User: The target is the minor capsid protein from Bacillaceae.

Target sequence: MIRSIPLSLLVHEVTYEEYLENERYGETYAQPVTIKKVRMEPVLSQQQRTSATVREQSMDRYILFFDMTHSEPKVQFKEKSKVTFNGQTYTVSKVSEVYAFSTIPHHIEVMLA

Starting binder: SLLREVVEEVKDMYMVLGGLRPRMIRDYFKIKGYSRRFKRRVVELLREYDEEMGRIIREVILN

Modelled complex:
Amino acid sequence: MIRSIPLSLLVHEVTYEEYLENERYGETYAQPVTIKKVRMEPVLSQQQRTSATVREQSMDRYILFFDMTHSEPKVQFKEKSKVTFNGQTYTVSKVSEVYAFSTIPHHIEVMLA
Amino acid sequence: SLLREVVEEVKDMYMVLGGLRPRMIRDYFKIKGYSRRFKRRVVELLREYDEEMGRIIREVILN
């Protein structure tokens, strides 16, 4: 049995606005939801000096960790949705569900850009 | 015991987070405020379980 992400690491709150498909009215978003007990983990930028390579992709990003045991409310994350943290708004670029030994995810990793 | 519980939590974090997320593990120990002596004992038990895991965790929490 794999333990949940320790609650002591889940000290952040974010605002989530789900992207709504809207071909007639452009991009729209659902009512904001505050998600509690998550972790906003900064991604270390791989700072690559241009030495005749194409590895110039240093950028500050976050991965949002949503723990299926502790984080609330339960949200089905959708690409293109907005996440706001400390006055900064990010776009959901990728959602990865991490399974241990269960039919439900242990936690969800949300790539933010 | 607290020591055993911490060792098991570290094992589980290592397993589900794809081996290691150094900042997350470091923050876990920093938030808890465990002494350097306690950290050494955690590493000792981790090495007993998995030598490579123990060495990696040592680098993260004991510098």
């Amino acid at each position: 049995m794999i333990r949940s992400i320790p609650l002591s690491l889940l000290v952040h709150e974010v605002t989530y606005e789900e992207y709504l498909e809207n071909e007639r009215y452009g991009e729209t978003y659902a009512q904001p939801v505050t998600i509690k007990k998550v972790r906003m983990e900064p991604v270390l930028s791989q700072q690559q000096r241009t030495s005749a390579t194409v590895r110039e992709q240093s950028m500050d990003r976050y991965i949002l960790f949503f723990d299926m045991t502790h984080s609330e409310p339960k949200v089905q994350f959708k690409e293109k949705s907005k996440v706001t943290f400390n006055g900064q708004t990010y776009t959901v670029s990728k959602v990865s569900e991490v399974y241990a030994f269960s039919t439900i995810p242990h936690h969800i990793e949300v790539m933010l850009a | 015991s607290l020591l055993r519980e911490v060792v098991e939590e570290v094992k589980d974090m290592y397993m589900v987070l794809g081996g290691l997320r150094p900042r997350m593990i470091r923050d876990y120990f920093k938030i808890k405020g465990y002494s350097r002596r306690f950290k050494r004992r955690v590493v000792e038990l981790l090495r007993e379980y998995d030598e490579e895991m123990g060495r990696i965790i040592r680098e993260v929490i004991l510098n």

All structures and binding effects here come from computer models of the interface, not from measurements.

The first step changes binder Val16 to Asp. What happens?

Reply: Val16, in the first helix, rests against target Ile2, His106 and His107. The substitution is expected to reduce affinity greatly, and the binder can no longer be placed reliably. Burying a charge in a nonpolar contact is probably costly. The starting sequence remains the working design.

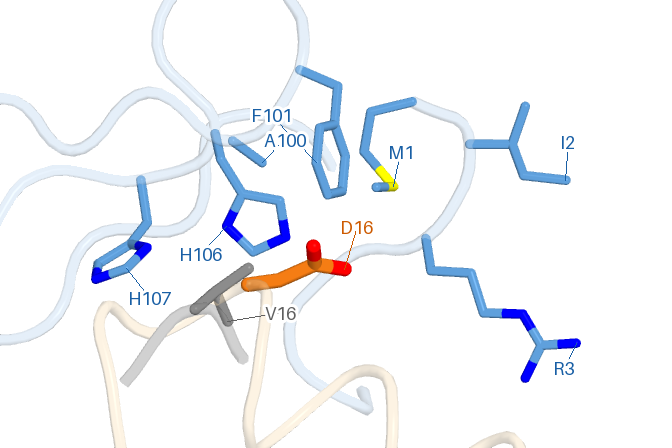
Binder Val16 to Asp near target Ile2, His106 and His107, with the old side chain gray, the new one orange and target residues blue. Here and below, any dashes link polar atoms that lie close in one sampled model; only those that persist from model to model count as bonds in the text.

User: What about Glu9 to Asp, Asp12 to Thr and Val16 to Leu together?

Reply: Glu9 touches target Pro6, and Val16 meets target Ile2, His106 and His107. Asp12 touches target Ile2 and Arg3, forming a salt bridge with Arg3 and a hydrogen bond to its backbone. Predicted binding is stronger, and this becomes the working design.

Asp9 keeps the Pro6 contact and takes over the salt bridge, Thr12 retains the hydrogen bond, and Leu16 lies against Ile2 and His106. Binder Glu8 gains a hydrogen bond to the backbone of target Met1, while binder Leu17 reaches target Ile5 and His107. This step alone cannot divide the credit.

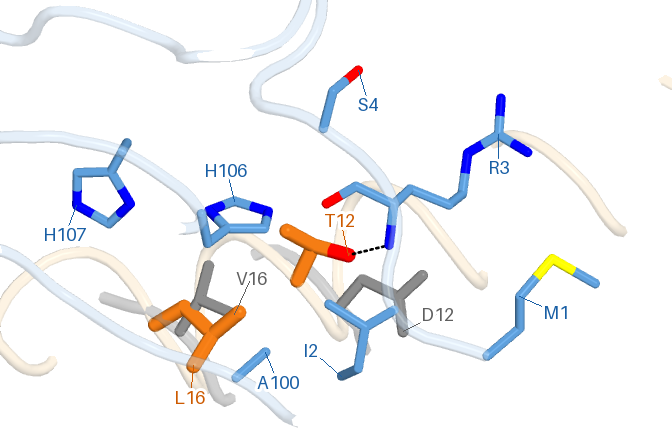
Val16 to Leu and Asp12 to Thr, near target Ile2, Arg3 and His106.

User: How does Arg21 to Ala fare?

Reply: Arg21, in the second helix, leans on target Phe65. Alanine is expected to enhance affinity greatly and is carried forward. It makes no lasting contact itself, but binder Leu20 now meets Phe65, and binder Asp9 and Thr12 settle against target Arg3. Removing the long, charged side chain may let its neighbors fit better.

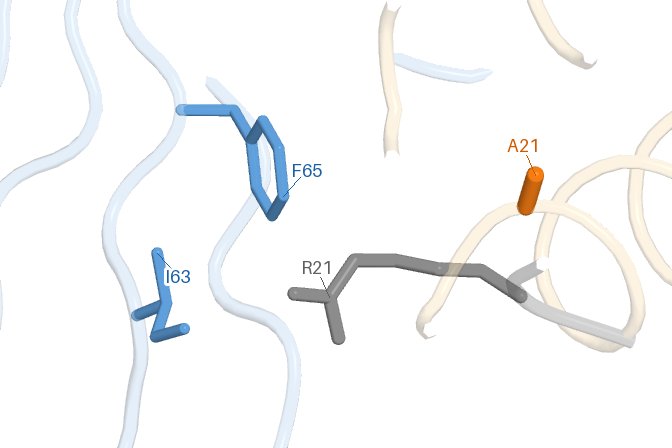
Arg21 to Ala, beside target Ile63 and Phe65.

User: And Leu16 to Ile?

Reply: Leu16 contacts target His106 in the working design. Predicted binding is weaker with isoleucine, so leucine stays. Ile16 touches target Val98, His106 and His107, but binder Glu8 loses its hydrogen bond to target Met1. Branching nearer the backbone may shift the helix, offsetting the added local contacts.

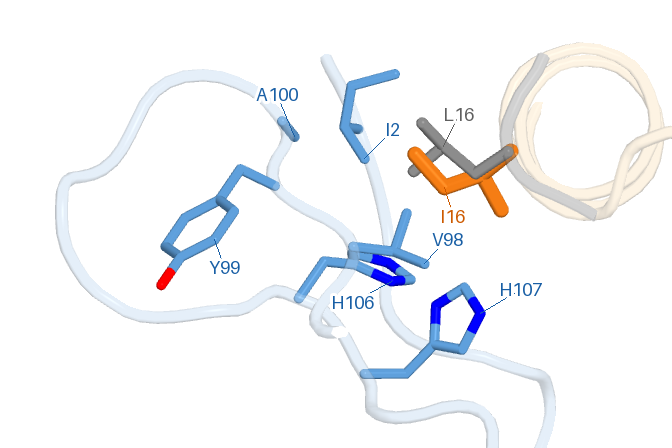
Leu16 to Ile, near target Val98, His106 and His107.

User: What does Leu17 to Ser do?

Reply: Leu17 lies against target Ile5 and Phe65. A large loss of affinity is predicted. Serine holds no steady contact with the target, probably because it is too small and polar to cover this hydrophobic patch.

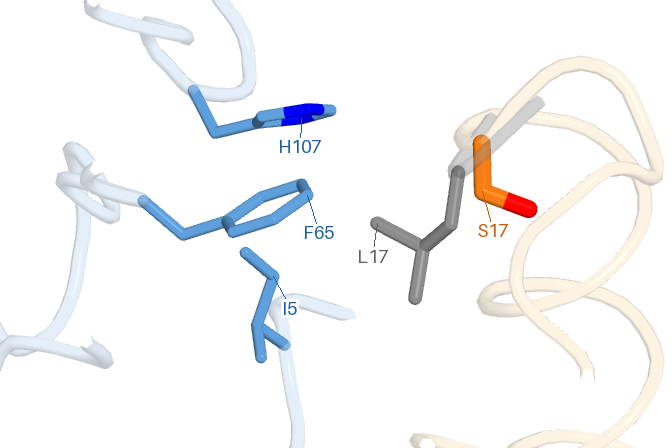
Leu17 to Ser, with target Ile5, Phe65 and His107.

User: What if the step is Thr12 to Glu?

Reply: Thr12 touches target Arg3 and hydrogen-bonds to its backbone. Modelled binding becomes much weaker. Glutamate keeps that bond and reaches target Ile2, but binder Asp9 no longer rests on target Arg3 and Pro6, and binder Glu8 loses its bond to target Met1. The longer, acidic side chain may unsettle these acidic neighbors.

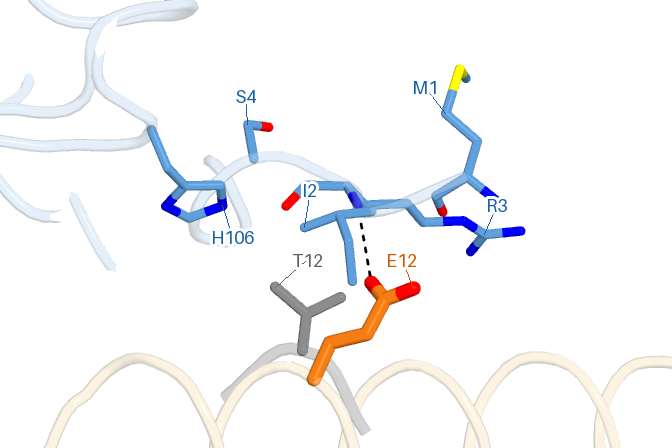
Thr12 to Glu, beside target Met1, Ile2 and Arg3.

User: How about Met13 to Gln?

Reply: Met13 sits against target Pro6. Glutamine is expected to reduce affinity sharply, and no dependable binding arrangement emerges. Since the two side chains are similar in length, the polar amide is the likely problem.

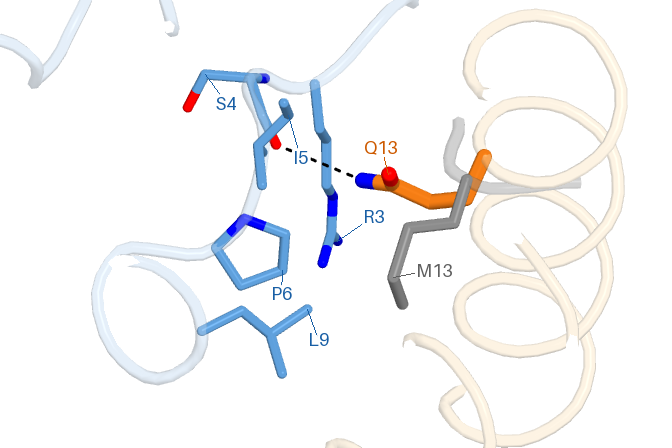
Met13 to Gln, near target Ile5, Pro6 and Leu9.

User: And Met13 to Thr?

Reply: This replaces the same contact with target Pro6. Predicted binding is again far weaker, and the binder's placement is uncertain. Threonine may lack both the reach and the nonpolar surface of methionine.

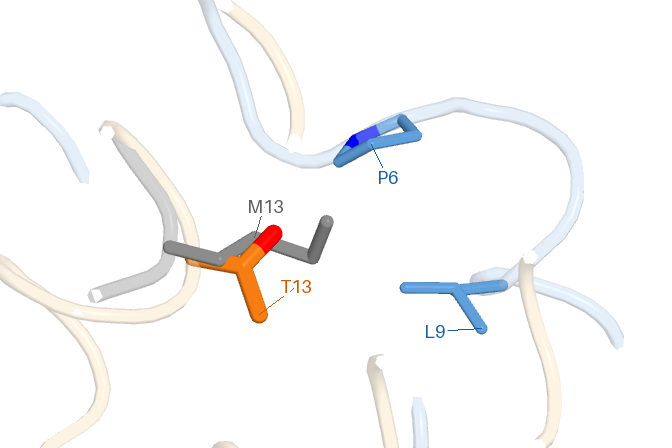
Met13 to Thr, with target Pro6 and Leu9.

User: What comes of combining Glu5 to Ala, Leu17 to Thr and Leu20 to Phe?

Reply: Glu5 only grazes target Arg3, Leu17 covers target Ile5 and Phe65, and Leu20 meets target Glu41, Val43 and Phe65. The combination is expected to reduce affinity greatly. There is no trustworthy bound structure to explain why, and no single substitution can be blamed.

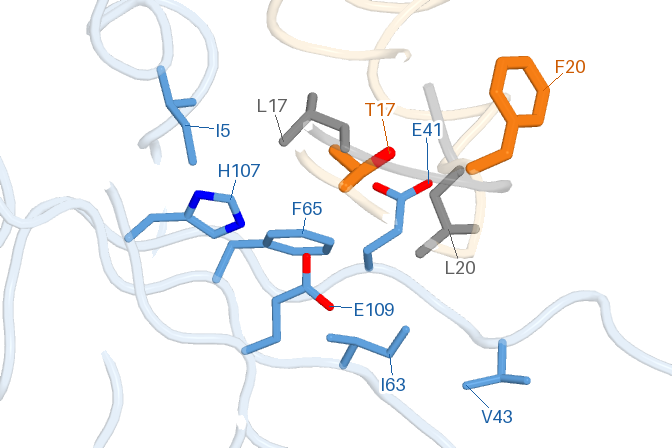
Leu20 to Phe and Leu17 to Thr, near target Ile5, Glu41, Val43 and Phe65.

User: What happens with Arg23 to Phe?

Reply: Arg23 forms a salt bridge with target Glu41 and a hydrogen bond to the backbone of target Pro42. Phenylalanine gives weaker predicted binding. Its ring finds target Leu44, which apparently does not repay the loss of those polar interactions.

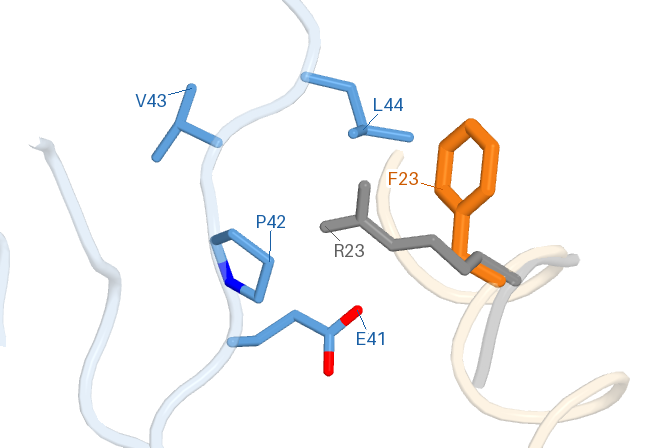
Arg23 to Phe, beside target Glu41, Pro42 and Leu44.

User: How about Leu16 to Phe, Leu20 to His and Arg41 to Glu in one step?

Reply: Leu16 touches target His106, and Leu20 touches target Glu41, Val43 and Phe65. The binder's Arg41, in the third helix, has no stable target contact. Predicted binding is essentially unchanged, so the working design stays as it is. Phe16 meets target Ile2 and Ala100, and His20 meets target Ile63 and Phe65. The substitutions could each be neutral, or their effects could cancel.

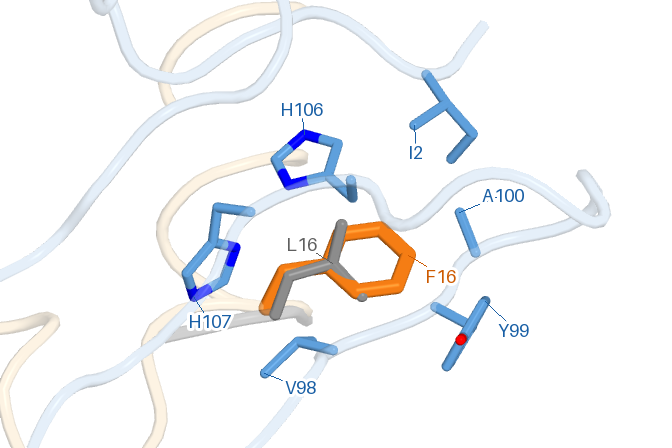
Leu16 to Phe, near target Ile2, Ala100 and His106.

User: What does Ile31 to Phe do?

Reply: Ile31, in the second helix, rests on target Ser8. The substitution is expected to reduce affinity. Phenylalanine makes no persistent contact, suggesting that its ring fits this spot poorly.

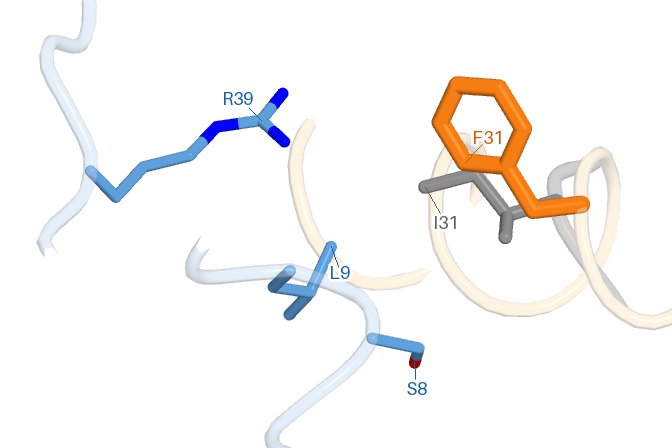
Ile31 to Phe, with target Ser8, Leu9 and Arg39.

User: And Leu16 to Ser?

Reply: Leu16 lies against target His106. With serine, predicted binding is much weaker. Ser16 merely brushes the site, including target Ile2, Val98 and His106. Together with the aspartate result, this suggests that the position needs nonpolar bulk.

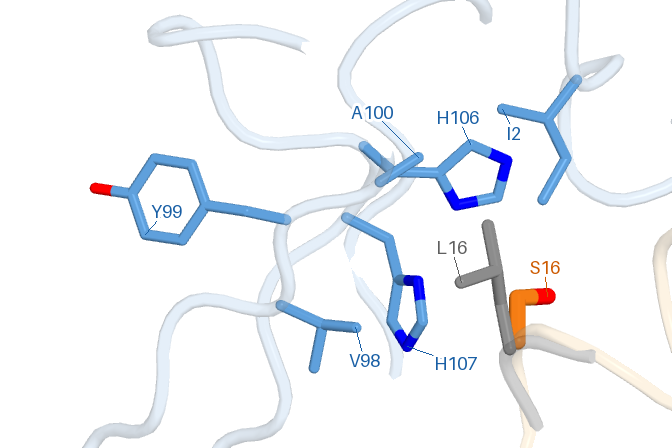
Leu16 to Ser, near target Ile2, Val98, His106 and His107.

User: How does Met13 to Tyr fare?

Reply: Met13 supplies a contact with target Pro6. Computed affinity falls steeply, and the model offers no reliable placement. Tyrosine may be too bulky and rigid for a site that seems to suit a flexible, nonpolar chain.

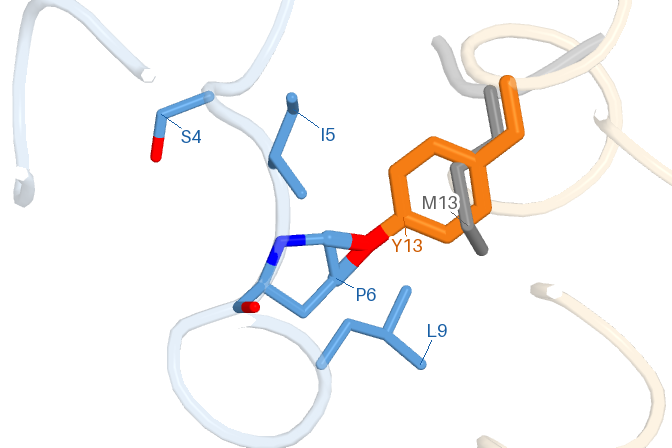
Met13 to Tyr, beside target Ile5, Pro6 and Leu9.

User: What about Lys32 to Arg?

Reply: Lys32 has only a glancing contact with target Ser8. Predicted binding is weaker. Arginine skims target Pro6 and Ser8, and binder Met24 gains contact with target Leu9. These contacts do not explain the loss.

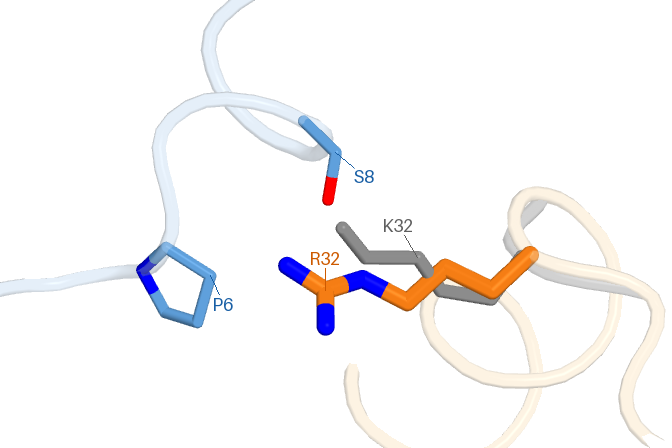
Lys32 to Arg, near target Pro6 and Ser8.

User: What follows from Thr12 to Asp, Arg23 to Glu and Ile31 to Asn together?

Reply: Thr12 engages target Arg3, Arg23 holds target Glu41 and Pro42, and Ile31 touches target Ser8. This step is expected to reduce affinity greatly. Asp12 keeps the backbone hydrogen bond and touches target Ile2, but Glu23 scarcely reaches Glu41, and Asn31 has no steady partner. Replacing a salt bridge with like charges plausibly contributes, though the effects cannot be separated.

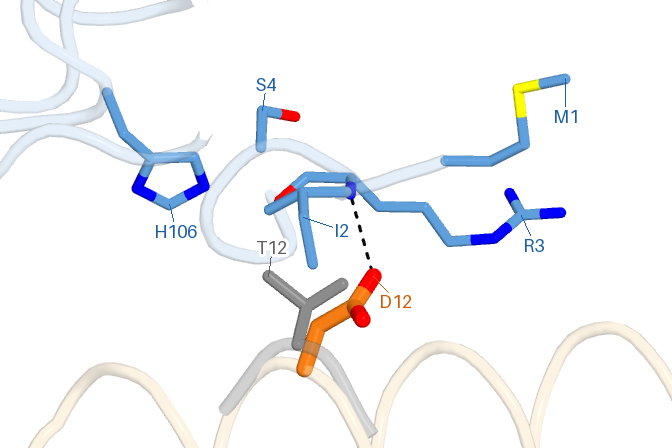
Thr12 to Asp, with target Met1, Ile2 and Arg3.

User: What happens with Met24 to Gly?

Reply: Met24 presses against target Glu41 and Phe65. Modelled binding is far weaker. Glycine only just reaches target Leu9, binder Tyr28 loses its contact with that residue, and binder Arg23 loses its bond to target Pro42. Glycine probably leaves a gap and may also loosen the helix.

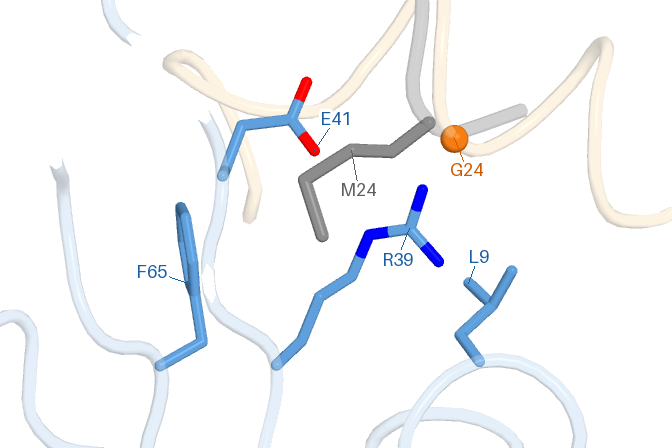
Met24 to Gly, near target Leu9, Glu41 and Phe65.

User: And Asp9 to Glu, restoring the starting residue?

Reply: Asp9 touches target Pro6 and Arg3 and forms a salt bridge with the latter. The prediction is a large drop in affinity. Glutamate keeps the salt bridge but loses Pro6, and binder Glu8 and Thr12 lose their hydrogen bonds to the target backbone. The shorter acid seems to set a better spacing for this network.

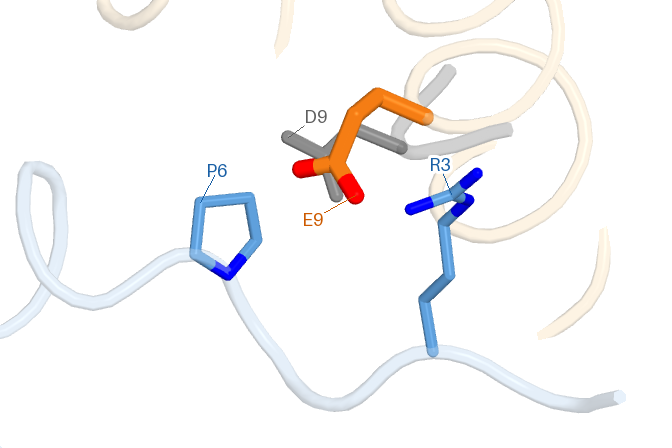
Asp9 to Glu, beside target Arg3 and Pro6.

User: What does Leu20 to His do by itself?

Reply: Leu20 contacts target Glu41, Val43 and Phe65. Histidine is expected to enhance affinity and joins the working design. It lies against target Ile63 and Phe65, and binder Met24 gains target Leu9, although binder Arg23 loses its bond to target Pro42 and approaches the like-charged target Arg39. The compact ring may fit better beside Phe65. In the earlier combination, the accompanying substitutions may have masked this benefit.

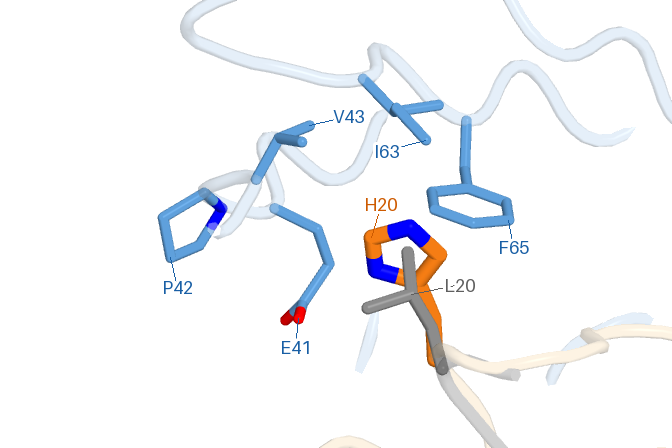
Leu20 to His, near target Glu41, Val43, Ile63 and Phe65.

User: Which design is best overall?

Reply: It carries Glu9 to Asp, Asp12 to Thr, Val16 to Leu, Leu20 to His and Arg21 to Ala. Its predicted binding is much stronger than that of the starting binder, and its interface is modelled with confidence.

Final sequence: SLLREVVEDVKTMYMLLGGHAPRMIRDYFKIKGYSRRFKRRVVELLREYDEEMGRIIREVILN

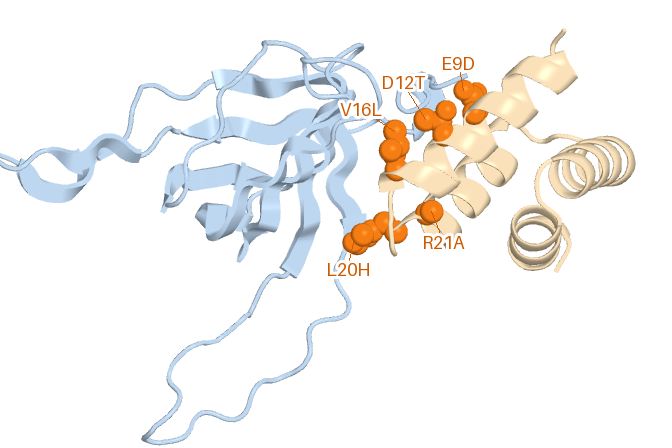
The whole final complex, with the target pale blue, the binder pale orange and side chains that differ from the start as orange spheres.

User: What does this target want from a binder?

Reply: The predictions favor a closely spaced polar grip on target Met1 and Arg3, made by binder Glu8, the short acid Asp9 and the neutral Thr12. Beside it they favor nonpolar binder side chains: Met13 on target Pro6, Leu16 on target His106, and Leu17 on target Ile5 and Phe65.

On the binder's second helix, they favor His20 and Met24 around target Phe65, a small residue at position 21, a positive Arg23 facing target Glu41, and Ile31 against target Ser8. Binder Asp27 pairs with target Arg39, and binder Tyr28 covers target Pro6 and Leu9, though no substitution tests either.

The predictions argue against glutamate at binder position 9 or 12, polar replacements at 13, 16 or 17, glycine at 24, arginine at 21 or 32, and aromatic rings at 13, 23 or 31.